Binder design against a DUF1493 family protein from Enterobacterales

Target sequence: MVTDVEKAVFALVEEYNGFWFWLLKRYPLTKSTDLCKDFRMAPEDAYELLERYAEQFNIDPKEIAFSKYYPQSSQSQREALTIEMLIESAKAGRWLY

Starting minibinder sequence: SALSFEEARRLAGNAEASMRAMESFLRSLGFELTKRQLRKGRDDMEYHREEVRRKIERAARERGGEEEAERLLRLVDESFERAARAYEEAYRRA

Structure prediction before any mutation:
Amino acid sequence: MVTDVEKAVFALVEEYNGFWFWLLKRYPLTKSTDLCKDFRMAPEDAYELLERYAEQFNIDPKEIAFSKYYPQSSQSQREALTIEMLIESAKAGRWLY
Amino acid sequence: SALSFEEARRLAGNAEASMRAMESFLRSLGFELTKRQLRKGRDDMEYHREEVRRKIERAARERGGEEEAERLLRLVDESFERAARAYEEAYRRA
């Protein structure tokens, strides 16, 4: 059973899901999808998404250290930003990562 | 490993066919997509264009067929440019 929170997080990410041109279909989003590595969201779109996510789920946006997932320097190690992380943090009411 | 030139021709032809289909889709149904969706789709298309180009360029480096590679790269680039224009038109309407 998909929870109301889980549905809401997928719906939010789906607003950025156009057609994957090579297959002429939407990217198949899953809980394990990394928004940067797998879904390949541009930093500007990911930042916008996270601001909207924080507002929608009443999470303090200062808790989400964007540079961990989209570092300014290509030499910095980036961390995964998955849909599961969004779901679990929304369930908790705070950023868990 | 690098593609053969037969494989590179197939890759370029498949890319051309895909871009024609994408252009047709955008001109007929692109109005159903939002600016966010269109921006994302355009970014994905450009990423794929670079992947196709790299494979053709590698085939040329390893097999010495620079004239054939240039022809394939022009076909790919022209195909992607037409689809890019369709994205831009849809984006302005969204």
């Amino acid at each position: 059973m998909v929870t109301d929170v889980e549905k809401a997080v997928f719906a939010l990410v789906e607003e950025y899901n156009g057609f994957w041109f090579w297959l002429l279909k939407r990217y198949p989003l899953t809980k394990s999808t990394d928004l940067c590595k797998d879904f390949r969201m541009a930093p500007e779109d990911a930042y916008e998404l996270l601001e909207r996510y924080a507002e929608q789920f009443n999470i303090d946006p200062k808790e989400i250290a964007f540079s961990k997932y989209y570092p300014q320097s290509s030499q910095s190690q980036r961390e995964a930003l998955t849909i599961e992380m969004l779901i679990e943090s929304a369930k908790a009411g705070r950023w868990l990562y | 490993s690098a593609l053969s030139f037969e494989e590179a021709r197939r890759l370029a032809g498949n890319a051309e066919a895909s871009m024609r289909a994408m252009e047709s889709f955008l001109r007929s149904l692109g109005f159903e997509l939002t600016k966010r969706q269109l921006r994302k789709g355009r970014d994905d298309m450009e990423y794929h264009r670079e992947e196709v180009r790299r494979k053709i360029e590698r085939a040329a480096r390893e097999r010495g067929g620079e004239e054939e590679a240039e022809r394939l790269l022009r076909l790919v680039d022209e195909s992607f440019e037409r689809a890019a224009r369709a994205y831009e038109e849809a984006y302005r309407r969204a």

All structures here were computed, so every effect on binding is a prediction and not a measurement.

1. p.Met19Leu + p.Arg36Trp: a worse predicted binder than the starting design, which remained the reference. Binder Met19, in helix 1, had rested against target Phe21. Binder Arg36, in helix 2, had formed salt bridges with target Glu15 and Glu48 and a hydrogen bond with target Tyr16. Tryptophan cannot form salt bridges, but the variant could not be placed reliably, and neither edit was isolated.

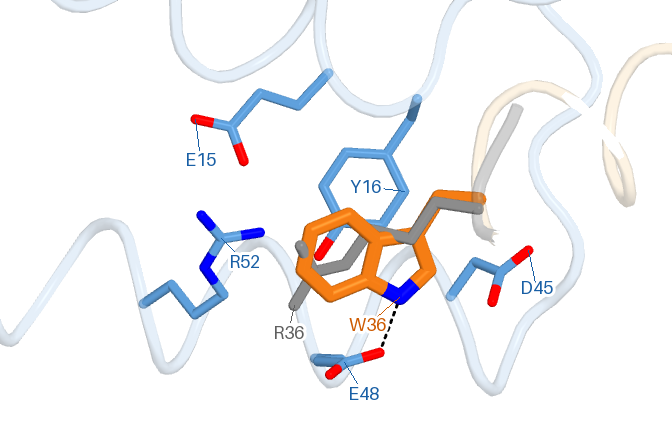
p.Arg36Trp, with the old side chain in gray, the new one in orange, and target residues including Glu15, Tyr16 and Glu48 in blue. In every panel, a dashed line is a polar contact in that particular model; the text goes by what most predictions agree on, which may be fewer bonds.

2. p.Ala21Met + p.Arg36Phe and their predicted consequence for complex formation: a large loss. Binder Ala21, in helix 1, had only grazed target Leu24, so removing the well-connected arginine seemed the likelier cause. The modelled complex was too uncertain to show new contacts.

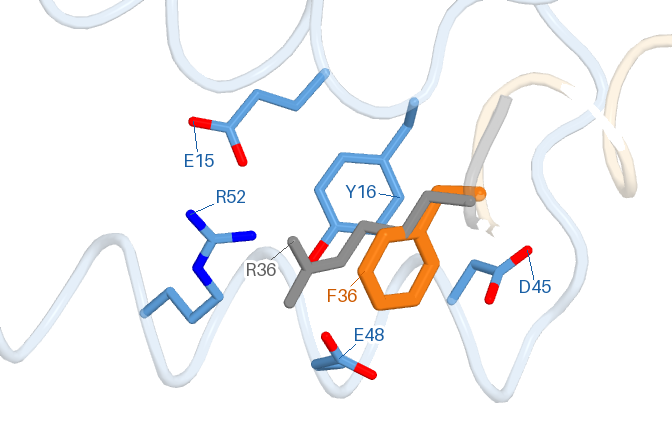
p.Arg36Phe with target Glu15, Tyr16, Asp45, Glu48 and Arg52.

3. When the binder carried p.Phe25Ile + p.Arg36Lys, its predicted affinity fell. Binder Ile25, in helix 1, still met target Phe19. Binder Lys36 kept the contact with target Tyr16 and the bridge to Glu48, but lost the hydrogen bond and the Glu15 bridge. Lysine offers fewer bonding directions than arginine, although either edit could have been responsible.

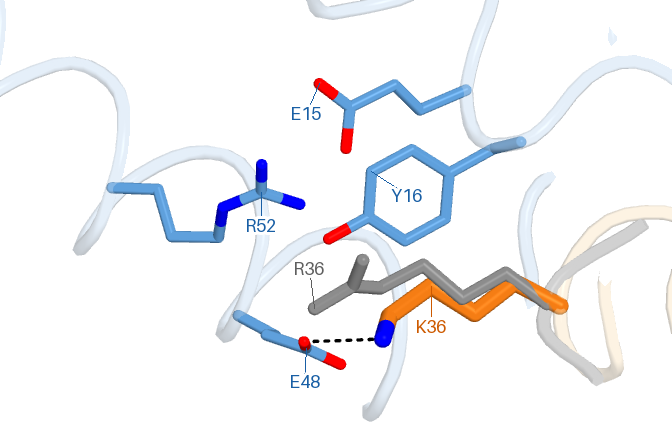
p.Arg36Lys with target Glu15, Tyr16, Glu48 and Arg52.

4. Variant p.Phe25Leu + p.Leu33Glu had higher predicted affinity and became the reference. Both positions stayed against target Phe19, and Glu33, in a binder loop, added a salt bridge to target Arg26. Binder Leu11 also gained contact with target Trp22, and binder Ala15 and Ser18 with target Phe21. The charge pair and the extra packing were both plausible contributors.

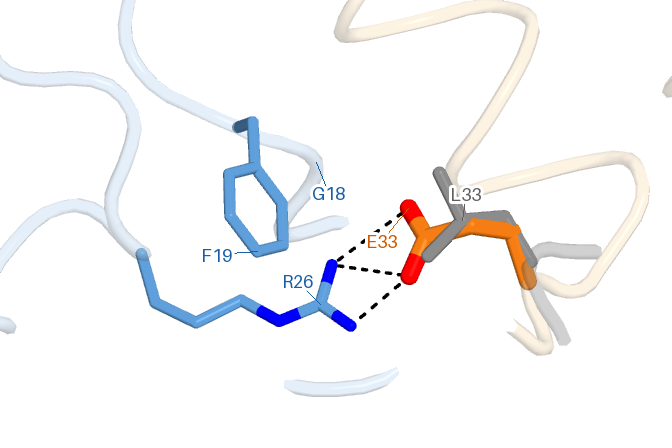
p.Leu33Glu with target Gly18, Phe19 and Arg26.

5. p.Glu33Trp + p.Gln37Glu: a far worse predicted binder. Binder Trp33 lay against target Phe19, while the salt bridge to target Arg26 passed to binder Glu37 in helix 2. The hydrogen bond from binder Gln37 to the backbone of target Asn17 disappeared. Relocating the charge pair evidently did not offset the other changes.

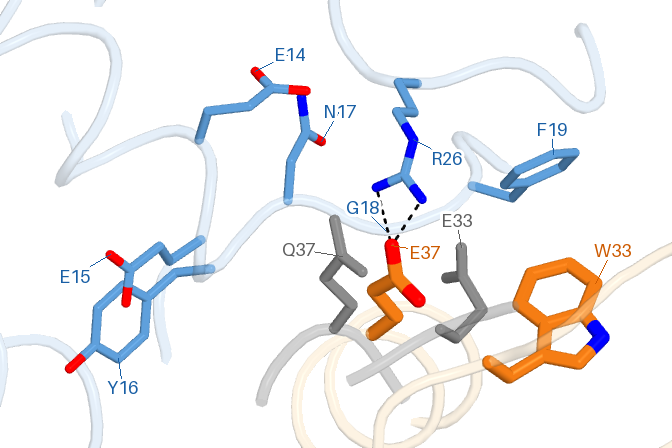
p.Glu33Trp + p.Gln37Glu with target residues including Asn17, Phe19 and Arg26.

6. For p.Glu33Tyr, the predicted consequence for complex formation was a loss. The glutamate had engaged target Phe19 and Arg26, whereas tyrosine found no stable partner. Nearby binder Phe31 also left target Phe19, suggesting that this loop accommodated the new ring poorly.

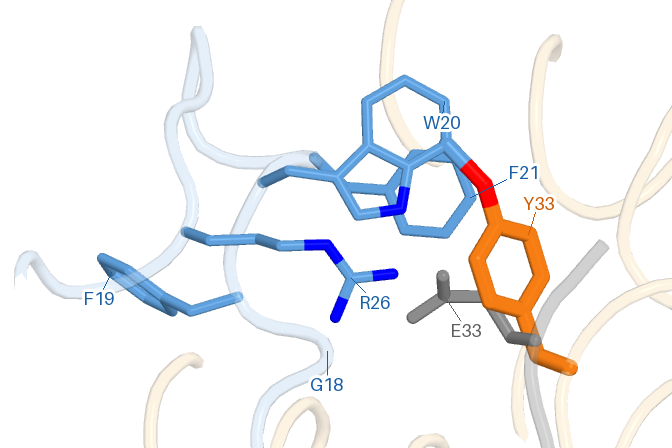
p.Glu33Tyr with target residues including Phe19 and Arg26.

7. With p.Phe31Tyr in the binder, predicted affinity held about steady, and the edit was not kept. This loop residue had packed against target Phe19, but with a hydroxyl added it only brushed target Phe19 and Arg26. A new contact between binder Met22 and target Phe21 may have compensated.

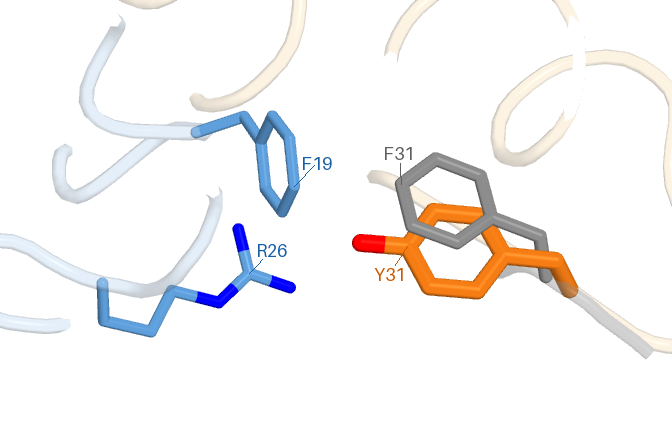
p.Phe31Tyr with target Phe19 and Arg26.

8. Variant p.Arg39Thr had lower predicted affinity than the reference. From helix 2, binder Arg39 had formed salt bridges with target Asp45 and Glu48. Short, neutral threonine scarcely reached Asp45, suggesting that this acidic patch favored a long, positive side chain.

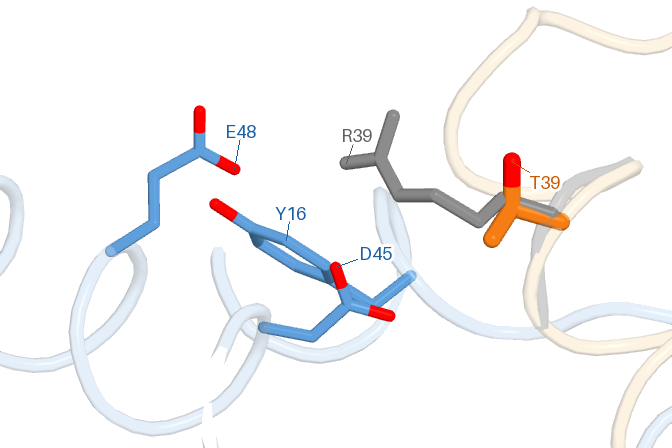
p.Arg39Thr with target Tyr16, Asp45 and Glu48.

9. p.Lys40Leu: a far worse predicted binder. Binder Lys40, in helix 2, had lain against target Tyr16 and Phe39 and hydrogen-bonded to the Phe39 backbone. A leucine side chain can pack but cannot donate that bond, a possible explanation, though no dependable model of the complex emerged.

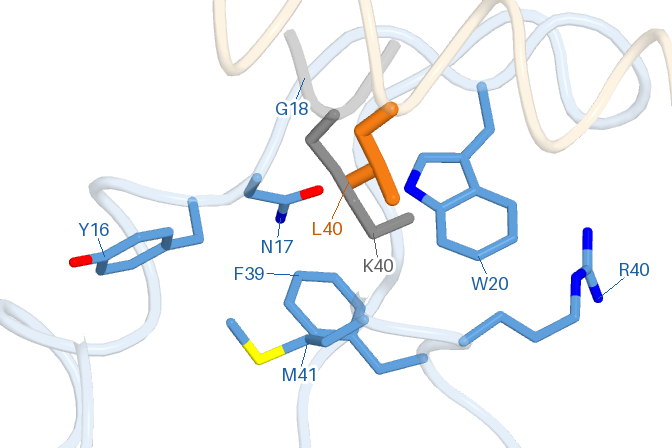
p.Lys40Leu with target residues including Tyr16 and Phe39.

10. p.Ser18Met + p.Glu33Met made no appreciable difference to predicted complex formation. In helix 1, binder Ser18 had contacted target Phe21, and methionine reached target Trp22 and Leu24 as well. Binder Met33 retained target Phe19 but gave up the Arg26 salt bridge. Gains and losses may have cancelled, and neither edit was carried forward.

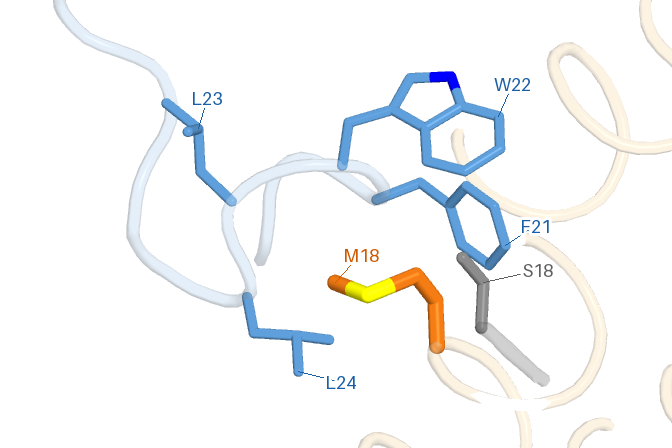
p.Ser18Met with target Phe21, Trp22, Leu23 and Leu24.

11. When the binder carried p.Ala21Tyr + p.Lys40Val, its predicted affinity fell sharply. Binder position 21 traded a glancing contact with target Leu24 for packing against Phe19. Binder Val40 met target Gly18 and Trp20 in place of Tyr16 and Phe39, without the backbone hydrogen bond. Trial 9 pointed to the missing lysine, although the tyrosine could have contributed.

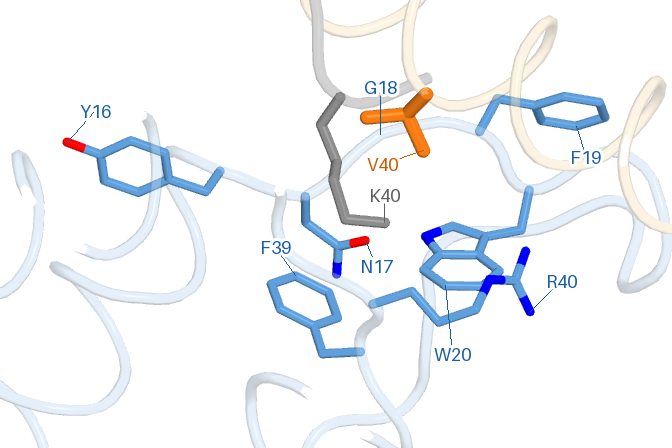
p.Lys40Val with target residues including Tyr16, Gly18, Trp20 and Phe39.

12. Variant p.Met19Ala + p.Arg36Lys had predicted affinity similar to the reference, which stayed in place. Binder Ala19 still touched target Phe21. Binder Lys36 again kept the target Tyr16 packing and Glu48 bridge while losing the hydrogen bond and Glu15 bridge. Lysine thus appeared tolerable here, with a different partner edit and reference from those of trial 3.

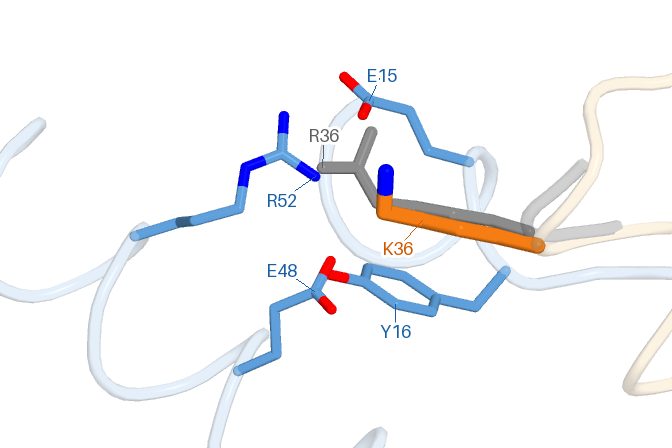
p.Arg36Lys with target Glu15, Tyr16, Glu48 and Arg52.

13. p.Gln37Glu: a far worse predicted binder, with no reliable placement on the target. Glutamine's amide can donate a hydrogen bond, whereas the similarly sized carboxylate cannot, which probably cost the link to the backbone of target Asn17. This edit alone could have accounted for the loss in trial 5.

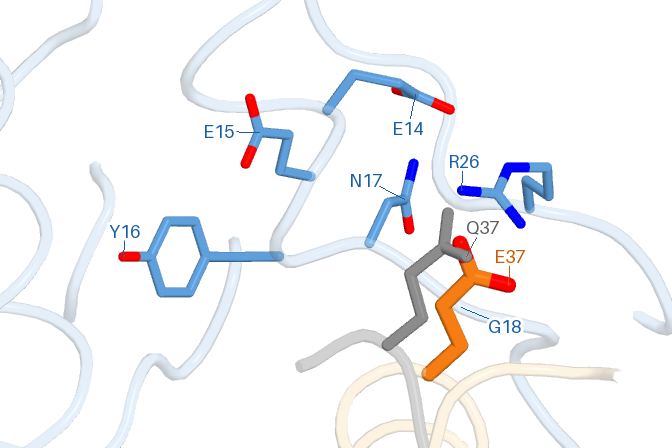
p.Gln37Glu with target residues including Glu14, Glu15, Asn17 and Arg26.

14. For p.Arg36Phe alone, the predicted consequence for complex formation was a large loss. The ring packed against target Tyr16 and Glu48 but made none of arginine's salt bridges or its hydrogen bond. Binder Arg39 also lost its bridge to target Glu48. Packing apparently could not replace positive charge here, consistent with trials 1 and 2.

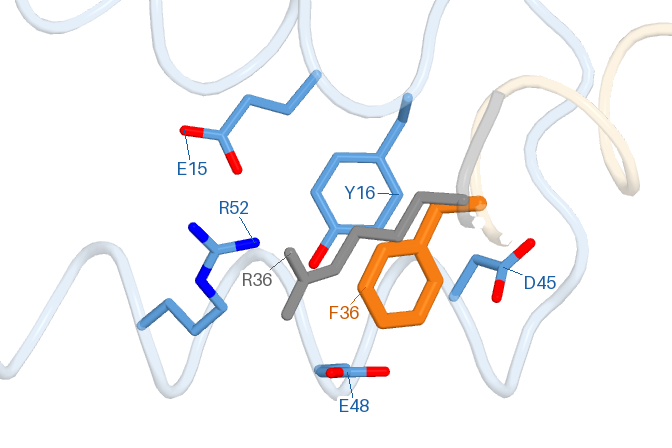
p.Arg36Phe with target Glu15, Tyr16, Asp45, Glu48 and Arg52.

15. With p.Glu32Trp in the binder, predicted affinity held about steady, and the reference was retained. Both side chains at this loop position only skimmed target Arg26, which probably explained why so large a chemical change mattered so little.

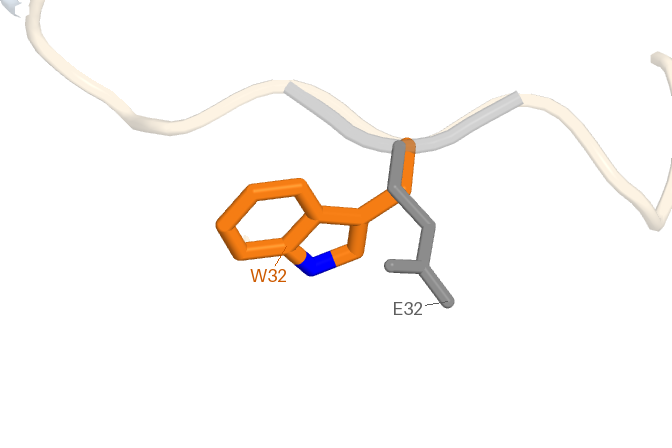
p.Glu32Trp, with no target residue near enough to be drawn.

16. Variant p.Arg39Ile had much lower predicted affinity than the reference. Like threonine, isoleucine forfeited the bridges to target Asp45 and Glu48 and hardly touched Asp45. A wholly nonpolar group may have suited the acidic patch even less, but the contacts did not clearly explain the larger penalty.

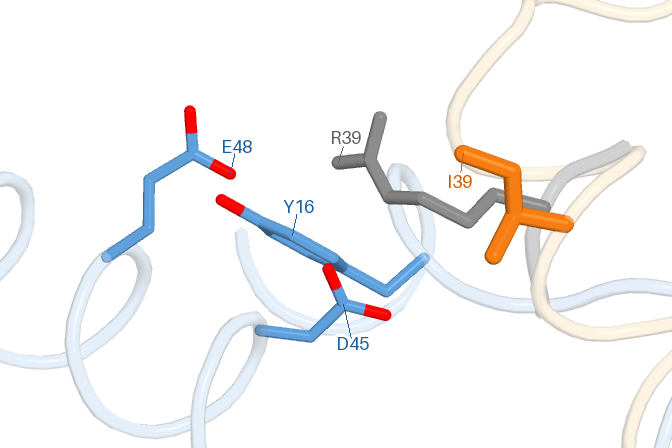
p.Arg39Ile with target Tyr16, Asp45 and Glu48.

17. p.Glu33Met + p.His48Leu: a worse predicted binder. Binder Met33 stayed on target Phe19, and binder Leu48, in helix 2, on target Phe21 and Trp22. However, the glutamate's salt bridge to target Arg26 and the histidine's hydrogen bond to target Arg40 were gone, along with some helix 1 packing. Any of these losses could have mattered.

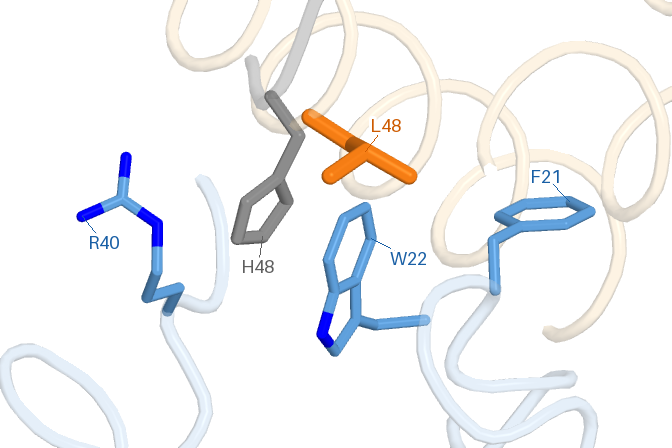
p.His48Leu with target Phe21, Trp22 and Arg40.

18. p.Leu29Gly brought a predicted gain in complex formation and was carried forward. Neither residue at this loop position made lasting contact with the target, so the effect was presumably indirect. Binder Ser18 gained target Trp22, and binder Met22 and Leu25 gained target Phe21, while binder Leu11 and Ala15 lost their contacts with this aromatic patch. Glycine's backbone freedom may have let helix 1 settle differently.

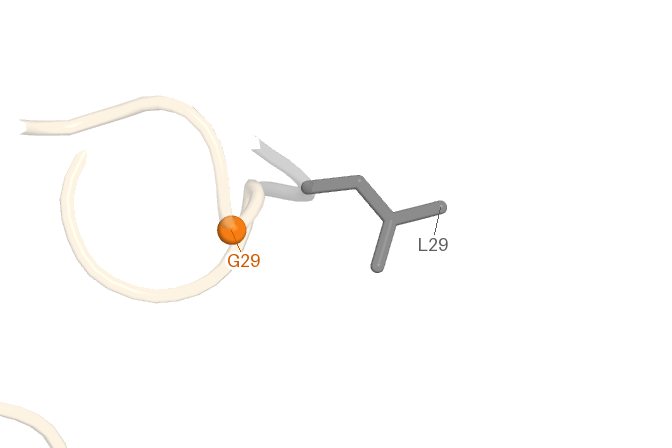
p.Leu29Gly, with the old binder overlaid on the new pose and no target residue near enough to be drawn.

The best design overall was p.Phe25Leu + p.Leu29Gly + p.Leu33Glu. It was predicted to bind far better than the starting design, and its interface was modelled with confidence.

Final sequence: SALSFEEARRLAGNAEASMRAMESLLRSGGFEETKRQLRKGRDDMEYHREEVRRKIERAARERGGEEEAERLLRLVDESFERAARAYEEAYRRA

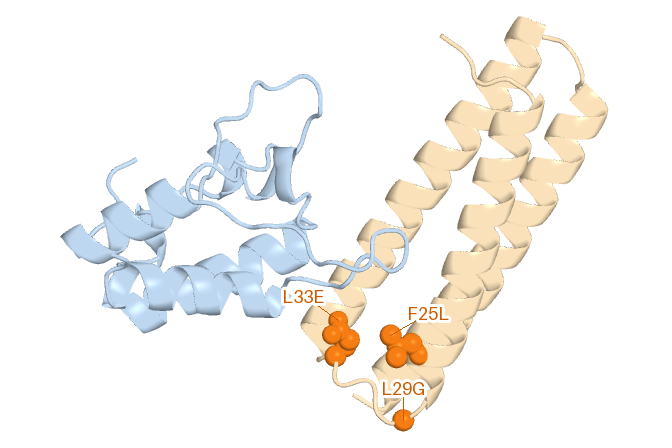
The whole final complex, with the target in pale blue, the binder in pale orange and the side chains that differ from the start as orange spheres.

Against this target, the predictions favored keeping four polar residues on binder helix 2. Position 36 called for a positive side chain facing target Glu15, Tyr16 and Glu48, with arginine making the fuller set of contacts and lysine tolerated in one combination. Position 39 favored arginine, long enough to bridge target Asp45 and Glu48. Binder Gln37 and Lys40 supplied hydrogen bonds to the target backbone at Asn17 and Phe39, respectively.

The predictions also favored nonpolar cover for the target's aromatic loop. In the final model, binder Met22, Leu25, Leu26 and Phe31 gathered around target Phe21, while binder Ser18, Asp44 and His48 met target Trp22. Glycine was preferred to leucine at binder position 29. Binder Glu33 paired with target Arg26, although its benefit arrived together with Leu25, and methionine was tolerated there alongside Met18.

The binder edits to avoid, by these predictions, were aromatic rings at 36 or 33, glutamate at 37, and shorter, uncharged side chains at 39 or 40.